# Designing an antibody Fv against a DUF2442 domain-containing protein

The target is a DUF2442 domain-containing protein from Geobacteraceae: MYWDVISATVTNHLEFSVTFADGLSGRVKLLPTHLHGVFAPLGDPDMFNRLQVSDGFVSWPGNIDLAPDAMYEAIRRDGEWLLD

The starting Fv, numbered sequentially along each chain: VH: QVQLQESGPELVKPGASVKISCKASGYTSTSYFMSWVKQSNGKSLEWIGIIYFDGDYINYNQKFKGKATLTVDQASSTAYMQLNSLTSEDSAVYYCVRVDIEIFYFDYWGQGTTLTVSS VL: DIVLTQSPSSIYASLGERVTLTCKASQDIGNQVNWFQQKPGKSPKTLIYRASNLADGVPSRFSGGGSGQDYSLTISSLEFEDIGIYYCLQTLTTPKTFGGGTRLEIK

The two are predicted to dock like this:
């Protein structure tokens, strides 16, 4: 799909850049209000820095992942995705 | 106001286990981890591990795996650390420390629990 | 494990003097550095987070700096209440590790 993530790189704590299959790119930032439940482990830099791309989406250990189509739409619209 | 109240001093024999508590109050637990730190000889500091308040995320210093077990009781806002197979080298002051989840800094320290292991 | 080397091990300084403590990491730690003060007989108190940010309630005479592997804590004008041991902590990688401390005494 054109919204498949092909690369992602941590740029700061709770922040990464991403590139999609069609060449769209942008920034994703996890806001503090998102860091609860299954996402709370990402508050630890050791966990957040384990960001990886597999099968067209970003993920972290423990089956923590983000939907690439929602990410694509936010970046297409706003140039970035701020998860709150 | 923030409080981290640790359980009182412990005097135990080698080979025993001890469970140290840290009761938290005055803040919203969903925004923080709880960490544990060992201070030996009044100076040397070692990080033991960190736990999220729901108990589902735990990260240990490998040195303390098998020695320390971290748990939480959400209902009472109390974190626990159990230390097993105690030796004289486990004699130390143990701190619980609140860790801000967003910034990840150790922002508030408990009063410390002195553990003495002697025959 | 990341080793933090603090220097000097002891400082003996006069009231009002500017004091600088250093913390050198064995690898780049990306400004993930805390500084703590421990007064005699007391639990630690956090002074600085992320290398240069002052924690709430900490006097403005304290400041932090540095990057990469080299970090510092500065007291612009030493006061009696500043006696104690100062530690750095890296929080970037597991295990989180502490420096050996710098003891600050007043002449």
């Amino acid at each position: 799909m054109y919204w498949d993530v092909i690369s992602a790189t941590v740029t700061n704590h709770l922040e990464f850049s991403v590139t999609f299959a069609d060449g769209l790119s942008g920034r994703v930032k996890l806001l503090p209000t998102h860091l609860h439940g299954v996402f709370a482990p990402l508050g630890d830099p050791d966990m957040f820095n384990r960001l990886q791309v597999s099968d067209g989406f970003v993920s972290w250990p423990g089956n923590i992942d983000l939907a690439p189509d929602a990410m694509y739409e936010a970046i297409r619209r706003d140039g970035e995705w701020l998860l709150d | 106001q923030v409080q981290l109240q640790e359980s009182g001093p412990e005097l135990v024999k080698p080979g025993a286990s001890v469970k140290i508590s840290c009761k938290a109050s005055g803040y919203t637990s969903t925004s923080y981890f709880m960490s544990w730190v060992k201070q030996s000889n009044g100076k040397s500091l070692e990080w033991i591990g960190i736990i999220y308040f729901d108990g589902d995320y735990i990260n240990y210093n490998q040195k303390f795996k098998g020695k320390a077990t971290l748990t939480v009781d959400q209902a009472s806002s109390t974190a626990y650390m159990q230390l097993n197979s105690l030796t004289s080298e486990d004699s130390a002051v143990y701190y619980c420390v609140r860790v801000d989840i967003e910034i990840f800094y150790f922002d508030y320290w408990g009063q410390g629990t002195t553990l003495t292991v002697s025959s | 494990d990341i080793v933090l080397t603090q220097s000097p091990s002891s400082i003996y300084a006069s009231l009002g003097e500017r004091v600088t403590l250093t913390c050198k990491a064995s690898q780049d730690i990306g400004n993930q550095v805390n500084w703590f003060q421990q007064k005699p007989g007391k639990s630690p108190k956090t002074l600085i987070y992320r290398a240069s940010n002052l924690a709430d309630g900490v006097p403005s005479r304290f400041s932090g700096g540095g990057s990469g592997q080299d970090y510092s804590l500065t007291i612009s004008s030493l006061e009696f209440e500043d006696i104690g041991i100062y530690y750095c902590l890296q929080t970037l990688t597991t295990p989180k590790t502490f420096g050996g401390g710098t003891r600050l005494e007043i002449k």

All structures and binding outcomes here are computed predictions, not laboratory measurements.

## The loops around target Asp44

Q: Does glycine in place of heavy-chain Ser31, with asparagine in place of light-chain Thr94, undermine the starting design?

A: No, predicted binding improves greatly, and this candidate becomes the template for further substitutions. Light-chain Thr94, in CDR3, hydrogen-bonds to target Asp46. Asparagine holds that residue through side chain and backbone and also bonds to target Asp44, as suits an amide among carboxylates. Heavy-chain position 31 makes no lasting contact either way, but neither substitution is tested alone.

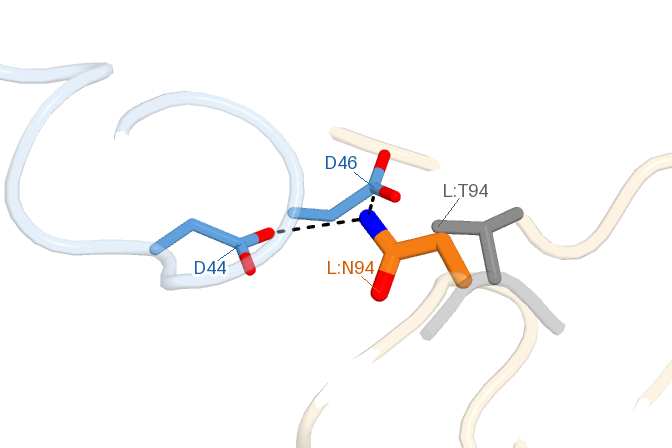
Asparagine in place of light-chain Thr94 beside target Asp44 and Asp46, with the old side chain gray, the new orange and the target blue. In every panel, a dashed line is a polar contact in that particular model; only those that persist from model to model count as bonds in the text.

Q: Would isoleucine in place of heavy-chain Glu102, with leucine in place of heavy-chain Phe104, hurt binding?

A: Yes, it is predicted to hurt badly. These CDR3 residues originally rest against target Pro32 and against target Asp44 and Pro45, respectively. The candidate cannot be placed reliably on the target, so its contacts offer no explanation.

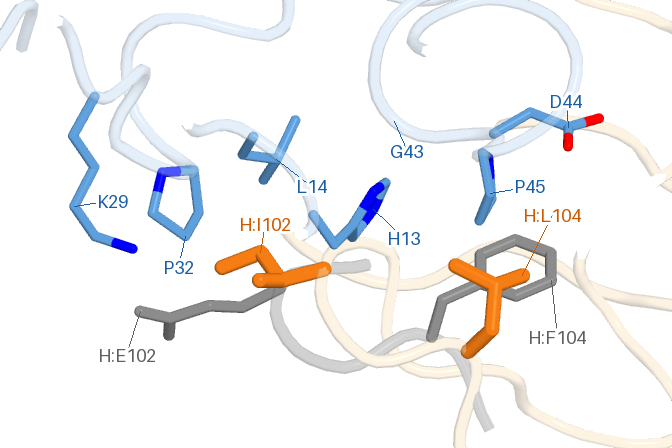
Heavy-chain Ile102 and Leu104, overlaid on the earlier pose near target Pro32, Asp44 and Pro45.

Q: What does isoleucine in place of both heavy-chain Tyr52 and Tyr57 do to the interaction?

A: It loosens the predicted interaction sharply. In CDR2, Tyr52 bonds to the backbone of target Leu35, while Tyr57 covers target Ala40, Pro41, Asp44 and Met47 and hydrogen-bonds to Asp44. Isoleucine offers neither ring nor hydroxyl. The pose shifts, the first isoleucine only grazes the target, and the second loses steady contact.

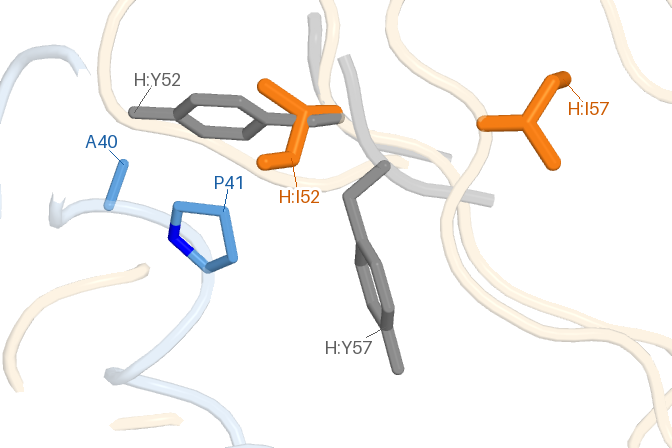
Heavy-chain Ile52 and Ile57 near target Ala40 and Pro41.

Q: Does serine in place of heavy-chain Phe104, with asparagine in place of light-chain Lys96, affect binding?

A: It seems to: predicted binding weakens greatly. Serine only brushes target His13 and Pro45, and neutral asparagine forfeits lysine's salt bridge to target Asp44. Either loss could matter.

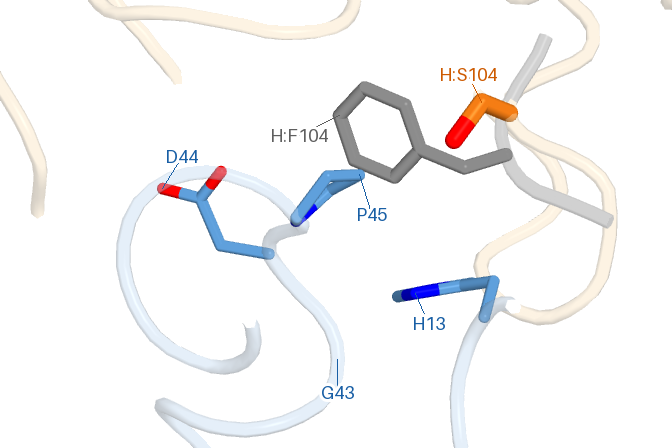
Serine in place of heavy-chain Phe104 near target His13, Asp44 and Pro45.

Q: Does arginine in place of heavy-chain Tyr57, with asparagine in place of light-chain Thr93, undermine the template?

A: Yes, severely, according to the prediction. The pose shifts, and arginine keeps only target Pro41 from the patch tyrosine covers. Light-chain position 93 skims target Asp46 before and after, making the lost tyrosine the likelier cause.

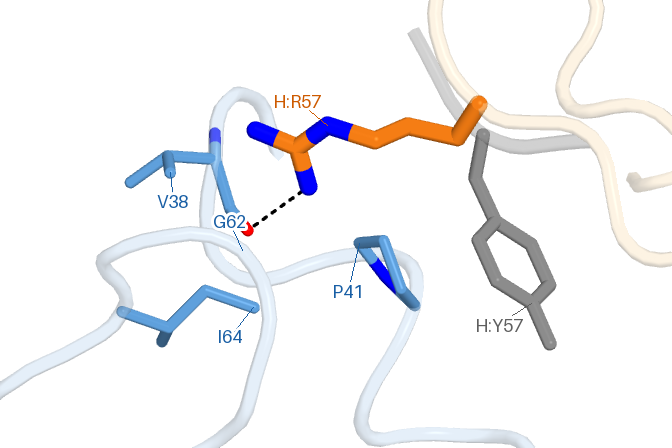
Arginine in place of heavy-chain Tyr57 near target Val38 and Pro41.

Q: Would phenylalanine in place of heavy-chain Tyr52, with glutamine in place of heavy-chain Ile103, hurt binding?

A: Yes, it is predicted to hurt. Phenylalanine still lies against target Ala40 but cannot bond to the backbone of target Leu35, and glutamine loses isoleucine's faint touch on target His13. Keeping a bulky ring without its polar anchor may be costly, though either substitution could be responsible.

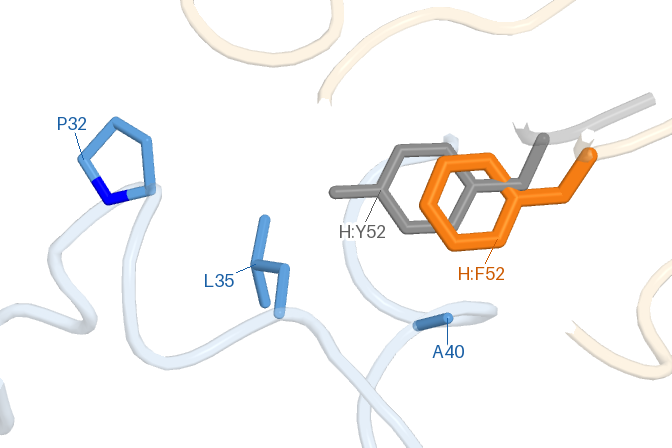
Phenylalanine in place of heavy-chain Tyr52 near target Leu35 and Ala40.

## The light-chain edge and heavy-chain aromatics

Q: What does tyrosine in place of light-chain Arg50 do to the interaction?

A: It loosens the modelled interaction. This CDR2 arginine hydrogen-bonds to target Asn12, which tyrosine hardly reaches, perhaps because a rigid ring cannot follow arginine's flexible path. Heavy-chain bonds to the target backbone at Leu35 and Gly37 also disappear.

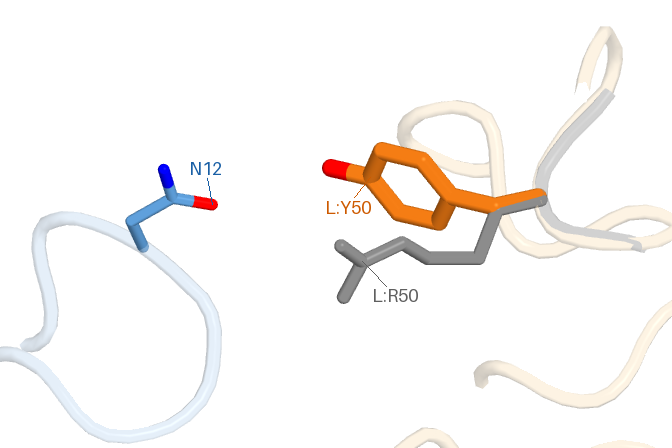
Tyrosine in place of light-chain Arg50 near target Asn12.

Q: Does glutamine in place of light-chain Leu92, with serine in place of light-chain Thr93, affect binding?

A: It seems to: predicted binding weakens. Glutamine keeps leucine's backbone bond to target Asp46 and adds bonding to target Asn49, while serine stays as peripheral as threonine. However, light-chain Asn94 loses target Asp44 and heavy-chain Asp56 loses target Gly37, which may outweigh the local gain.

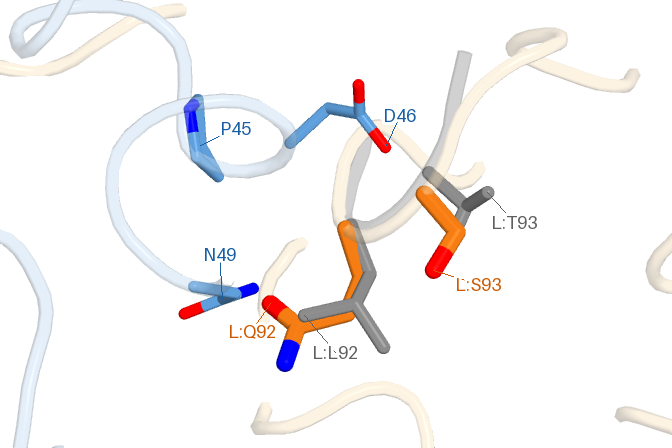
Light-chain Gln92 and Ser93 near target Pro45, Asp46 and Asn49.

Q: Does lysine in place of heavy-chain Tyr57 undermine the template?

A: Yes, predicted binding falls steeply. Lysine might seem a natural partner for target Asp44, yet it contacts only target Pro41. This lone substitution suggests that positive charge cannot replace tyrosine's broad face and well-placed hydroxyl.

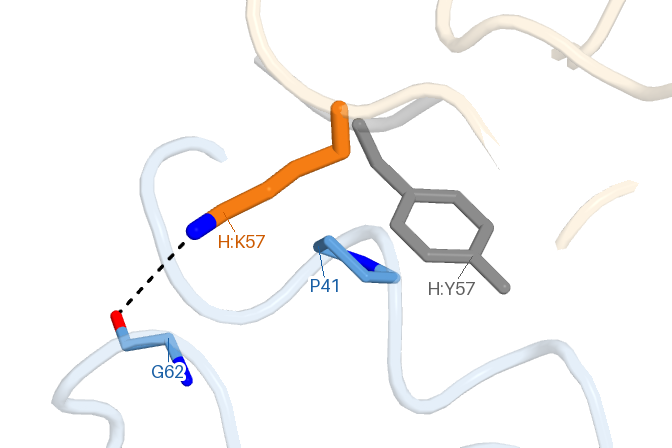
Lysine in place of heavy-chain Tyr57 near target Pro41 and Gly62.

Q: Would isoleucine in place of heavy-chain Tyr57, with valine in place of heavy-chain Ile101, hurt binding?

A: Yes, the predicted damage is large, and the pose shifts. The new isoleucine retains only target Pro41. In CDR3, the shorter valine keeps target Leu35 but loses target Gly43 and a backbone bond to target His13. Removing the tyrosine could be enough to explain the result.

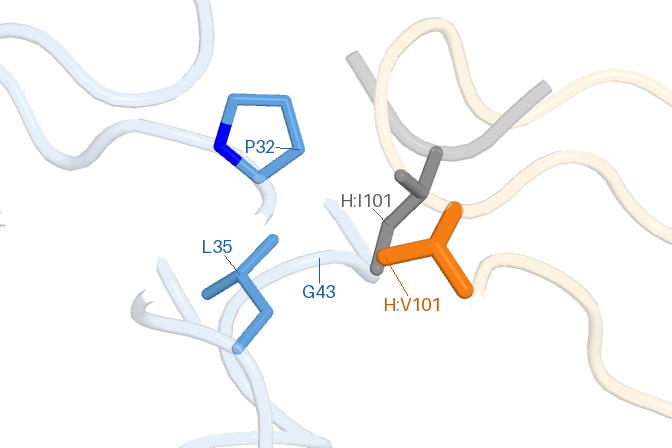
Valine in place of heavy-chain Ile101 near target Leu35 and Gly43.

Q: What does histidine in place of heavy-chain Tyr57 do to the interaction?

A: It loosens the predicted interaction greatly. Histidine is aromatic and can hydrogen-bond, yet it too holds only target Pro41. Tyrosine's greater length seems necessary to span the patch and reach target Asp44.

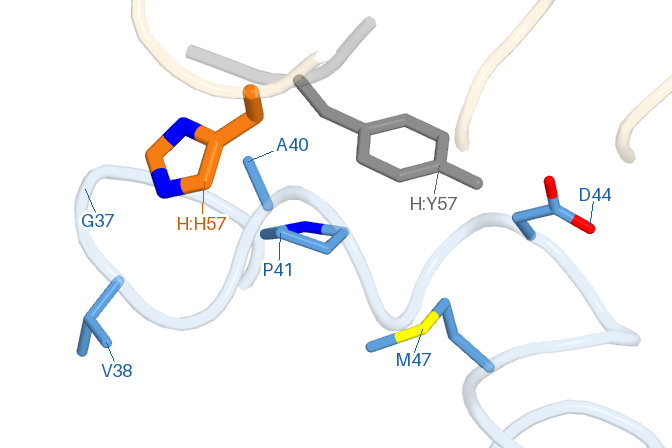
Histidine in place of heavy-chain Tyr57 near target Ala40, Pro41, Asp44 and Met47.

Q: Does proline in place of heavy-chain Phe104 affect binding?

A: It seems to: computed binding weakens. Proline keeps target Pro45 and picks up target His13, but gives up target Asp44. Together with the leucine and serine candidates, this hints that a broad aromatic ring fits best here.

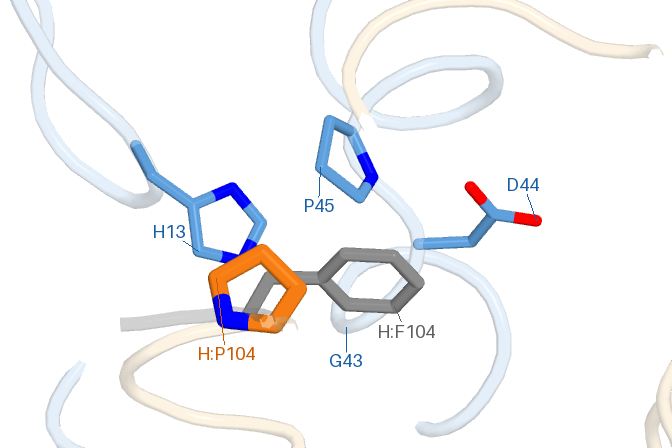
Proline in place of heavy-chain Phe104 near target His13, Asp44 and Pro45.

## The light-chain loops near target His13 and Pro45

Q: Does tyrosine in place of light-chain Gln32 undermine the template?

A: No, it is predicted to build on it, and this candidate becomes the template. The CDR1 glutamine only grazes target His13. Tyrosine nestles against both His13 and target Pro45 and hydrogen-bonds to the His13 backbone. Aromatic rings pair well with histidine and proline, so it probably fills an underused space.

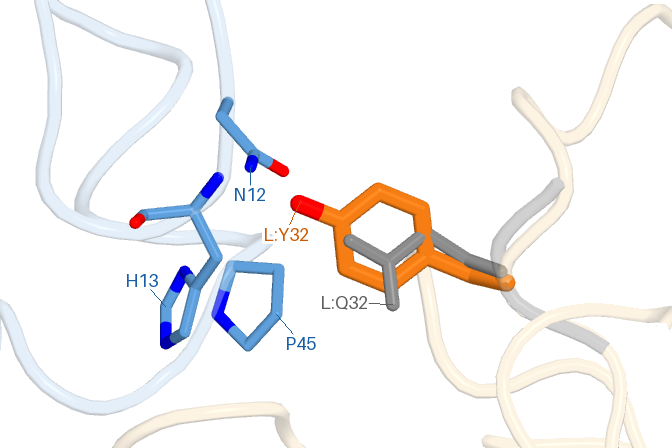
Tyrosine in place of light-chain Gln32 beside target His13 and Pro45.

Q: Would valine in place of light-chain Thr91, with asparagine in place of light-chain Leu92, hurt binding?

A: No, the prediction shows no real effect, and the template stays. Valine, like threonine, just skims target Pro45. Asparagine preserves leucine's bond to target Asp46, which runs backbone to backbone and so need not depend on the side chain.

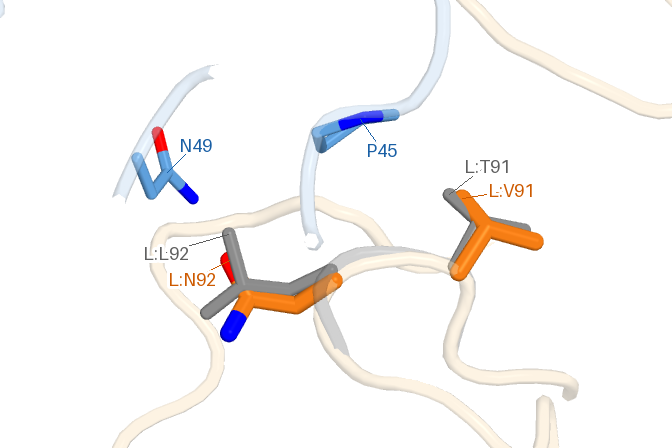
Light-chain Val91 and Asn92 near target Pro45 and Asn49.

Q: What does tryptophan in place of light-chain Arg50 do to the interaction?

A: It loosens the predicted interaction. Tryptophan leans against target His13 but gives up the hydrogen bond to target Asn12, and heavy-chain Asp56 lets go of target Gly37. As with tyrosine here, a ring appears to be a poor trade for arginine's polar reach.

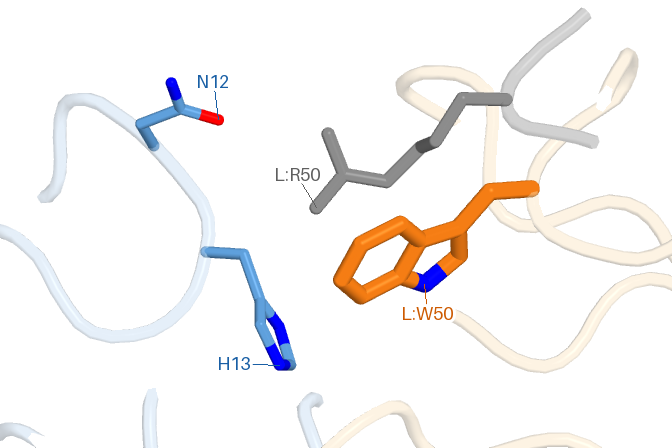
Tryptophan in place of light-chain Arg50 near target Asn12 and His13.

## Heavy-chain CDR2 near target Gly37

Q: Does serine in place of heavy-chain Tyr52 affect binding?

A: It seems to: predicted binding improves, and this candidate becomes the template. By this stage the tyrosine lies against target Ala40 without its earlier bond to target Leu35. Serine scarcely meets Ala40, but heavy-chain Asp54 now contacts target His36 and takes over the bond to target Gly37's backbone from heavy-chain Asp56. Removing bulk, which phenylalanine retains, may let the loop settle.

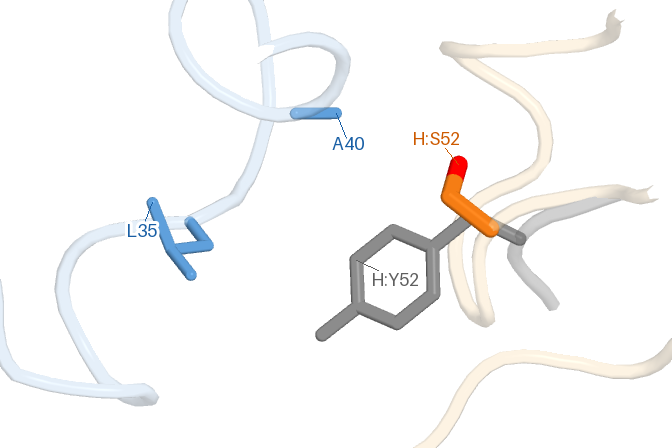
Serine in place of heavy-chain Tyr52 near target Leu35 and Ala40.

Q: Does glutamate in place of heavy-chain Asp56 undermine the template?

A: No, it keeps pace in the prediction, and the template stays. Both acids rest against target Gly37, so the extra length seems to add nothing. A salt bridge between heavy-chain Glu102 and target Lys29 disappears without evident cost.

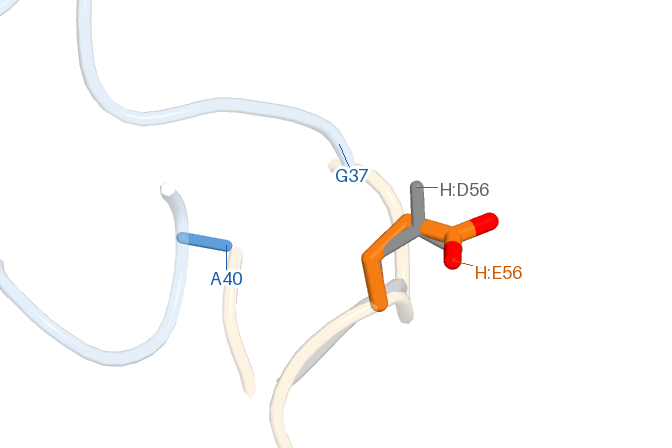
Glutamate in place of heavy-chain Asp56 near target Gly37 and Ala40.

## The whole interface

The best design carries heavy-chain Gly31 and Ser52 and light-chain Tyr32 and Asn94. It has a confidently modelled interface and is predicted to bind far better than the starting Fv.

Its sequence: VH: QVQLQESGPELVKPGASVKISCKASGYTSTGYFMSWVKQSNGKSLEWIGIISFDGDYINYNQKFKGKATLTVDQASSTAYMQLNSLTSEDSAVYYCVRVDIEIFYFDYWGQGTTLTVSS VL: DIVLTQSPSSIYASLGERVTLTCKASQDIGNYVNWFQQKPGKSPKTLIYRASNLADGVPSRFSGGGSGQDYSLTISSLEFEDIGIYYCLQTLTNPKTFGGGTRLEIK

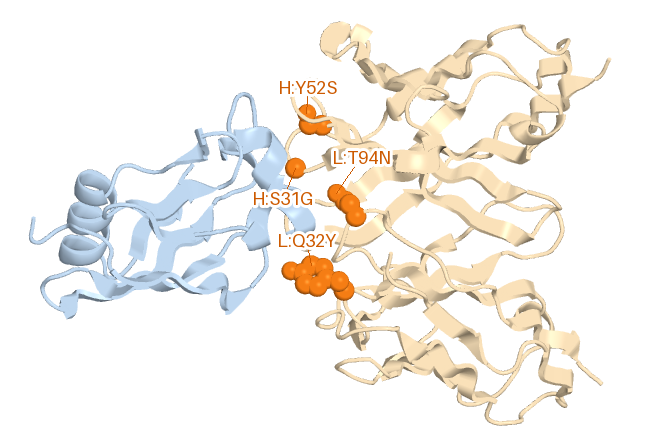
The final complex, with the target pale blue, the binder pale orange and the substituted side chains as orange spheres.

The predictions favor a binder that surrounds target Asp44 and Asp46 with polar partners: an amide at light-chain 94, a positive charge at light-chain 96, the backbone of light-chain 92 and the hydroxyl of heavy-chain Tyr57. That tyrosine also covers target Ala40, Pro41 and Met47, and every candidate lacking it fares far worse.

Target His13 and Pro45 favor aromatic rings, supplied by light-chain Tyr32 and heavy-chain Phe104, while target Asn12 suits the long, polar light-chain Arg50. Heavy-chain Ile101 and Glu102 cover target Leu35 and Pro32, though neither is tested alone. A small serine at heavy-chain 52 appears to help heavy-chain Asp54 reach target His36 and Gly37.

The predictions argue against replacing heavy-chain Tyr57 or Phe104, putting rings at light-chain 50, and adding peripheral hydrogen bonds at the expense of those around target Asp44.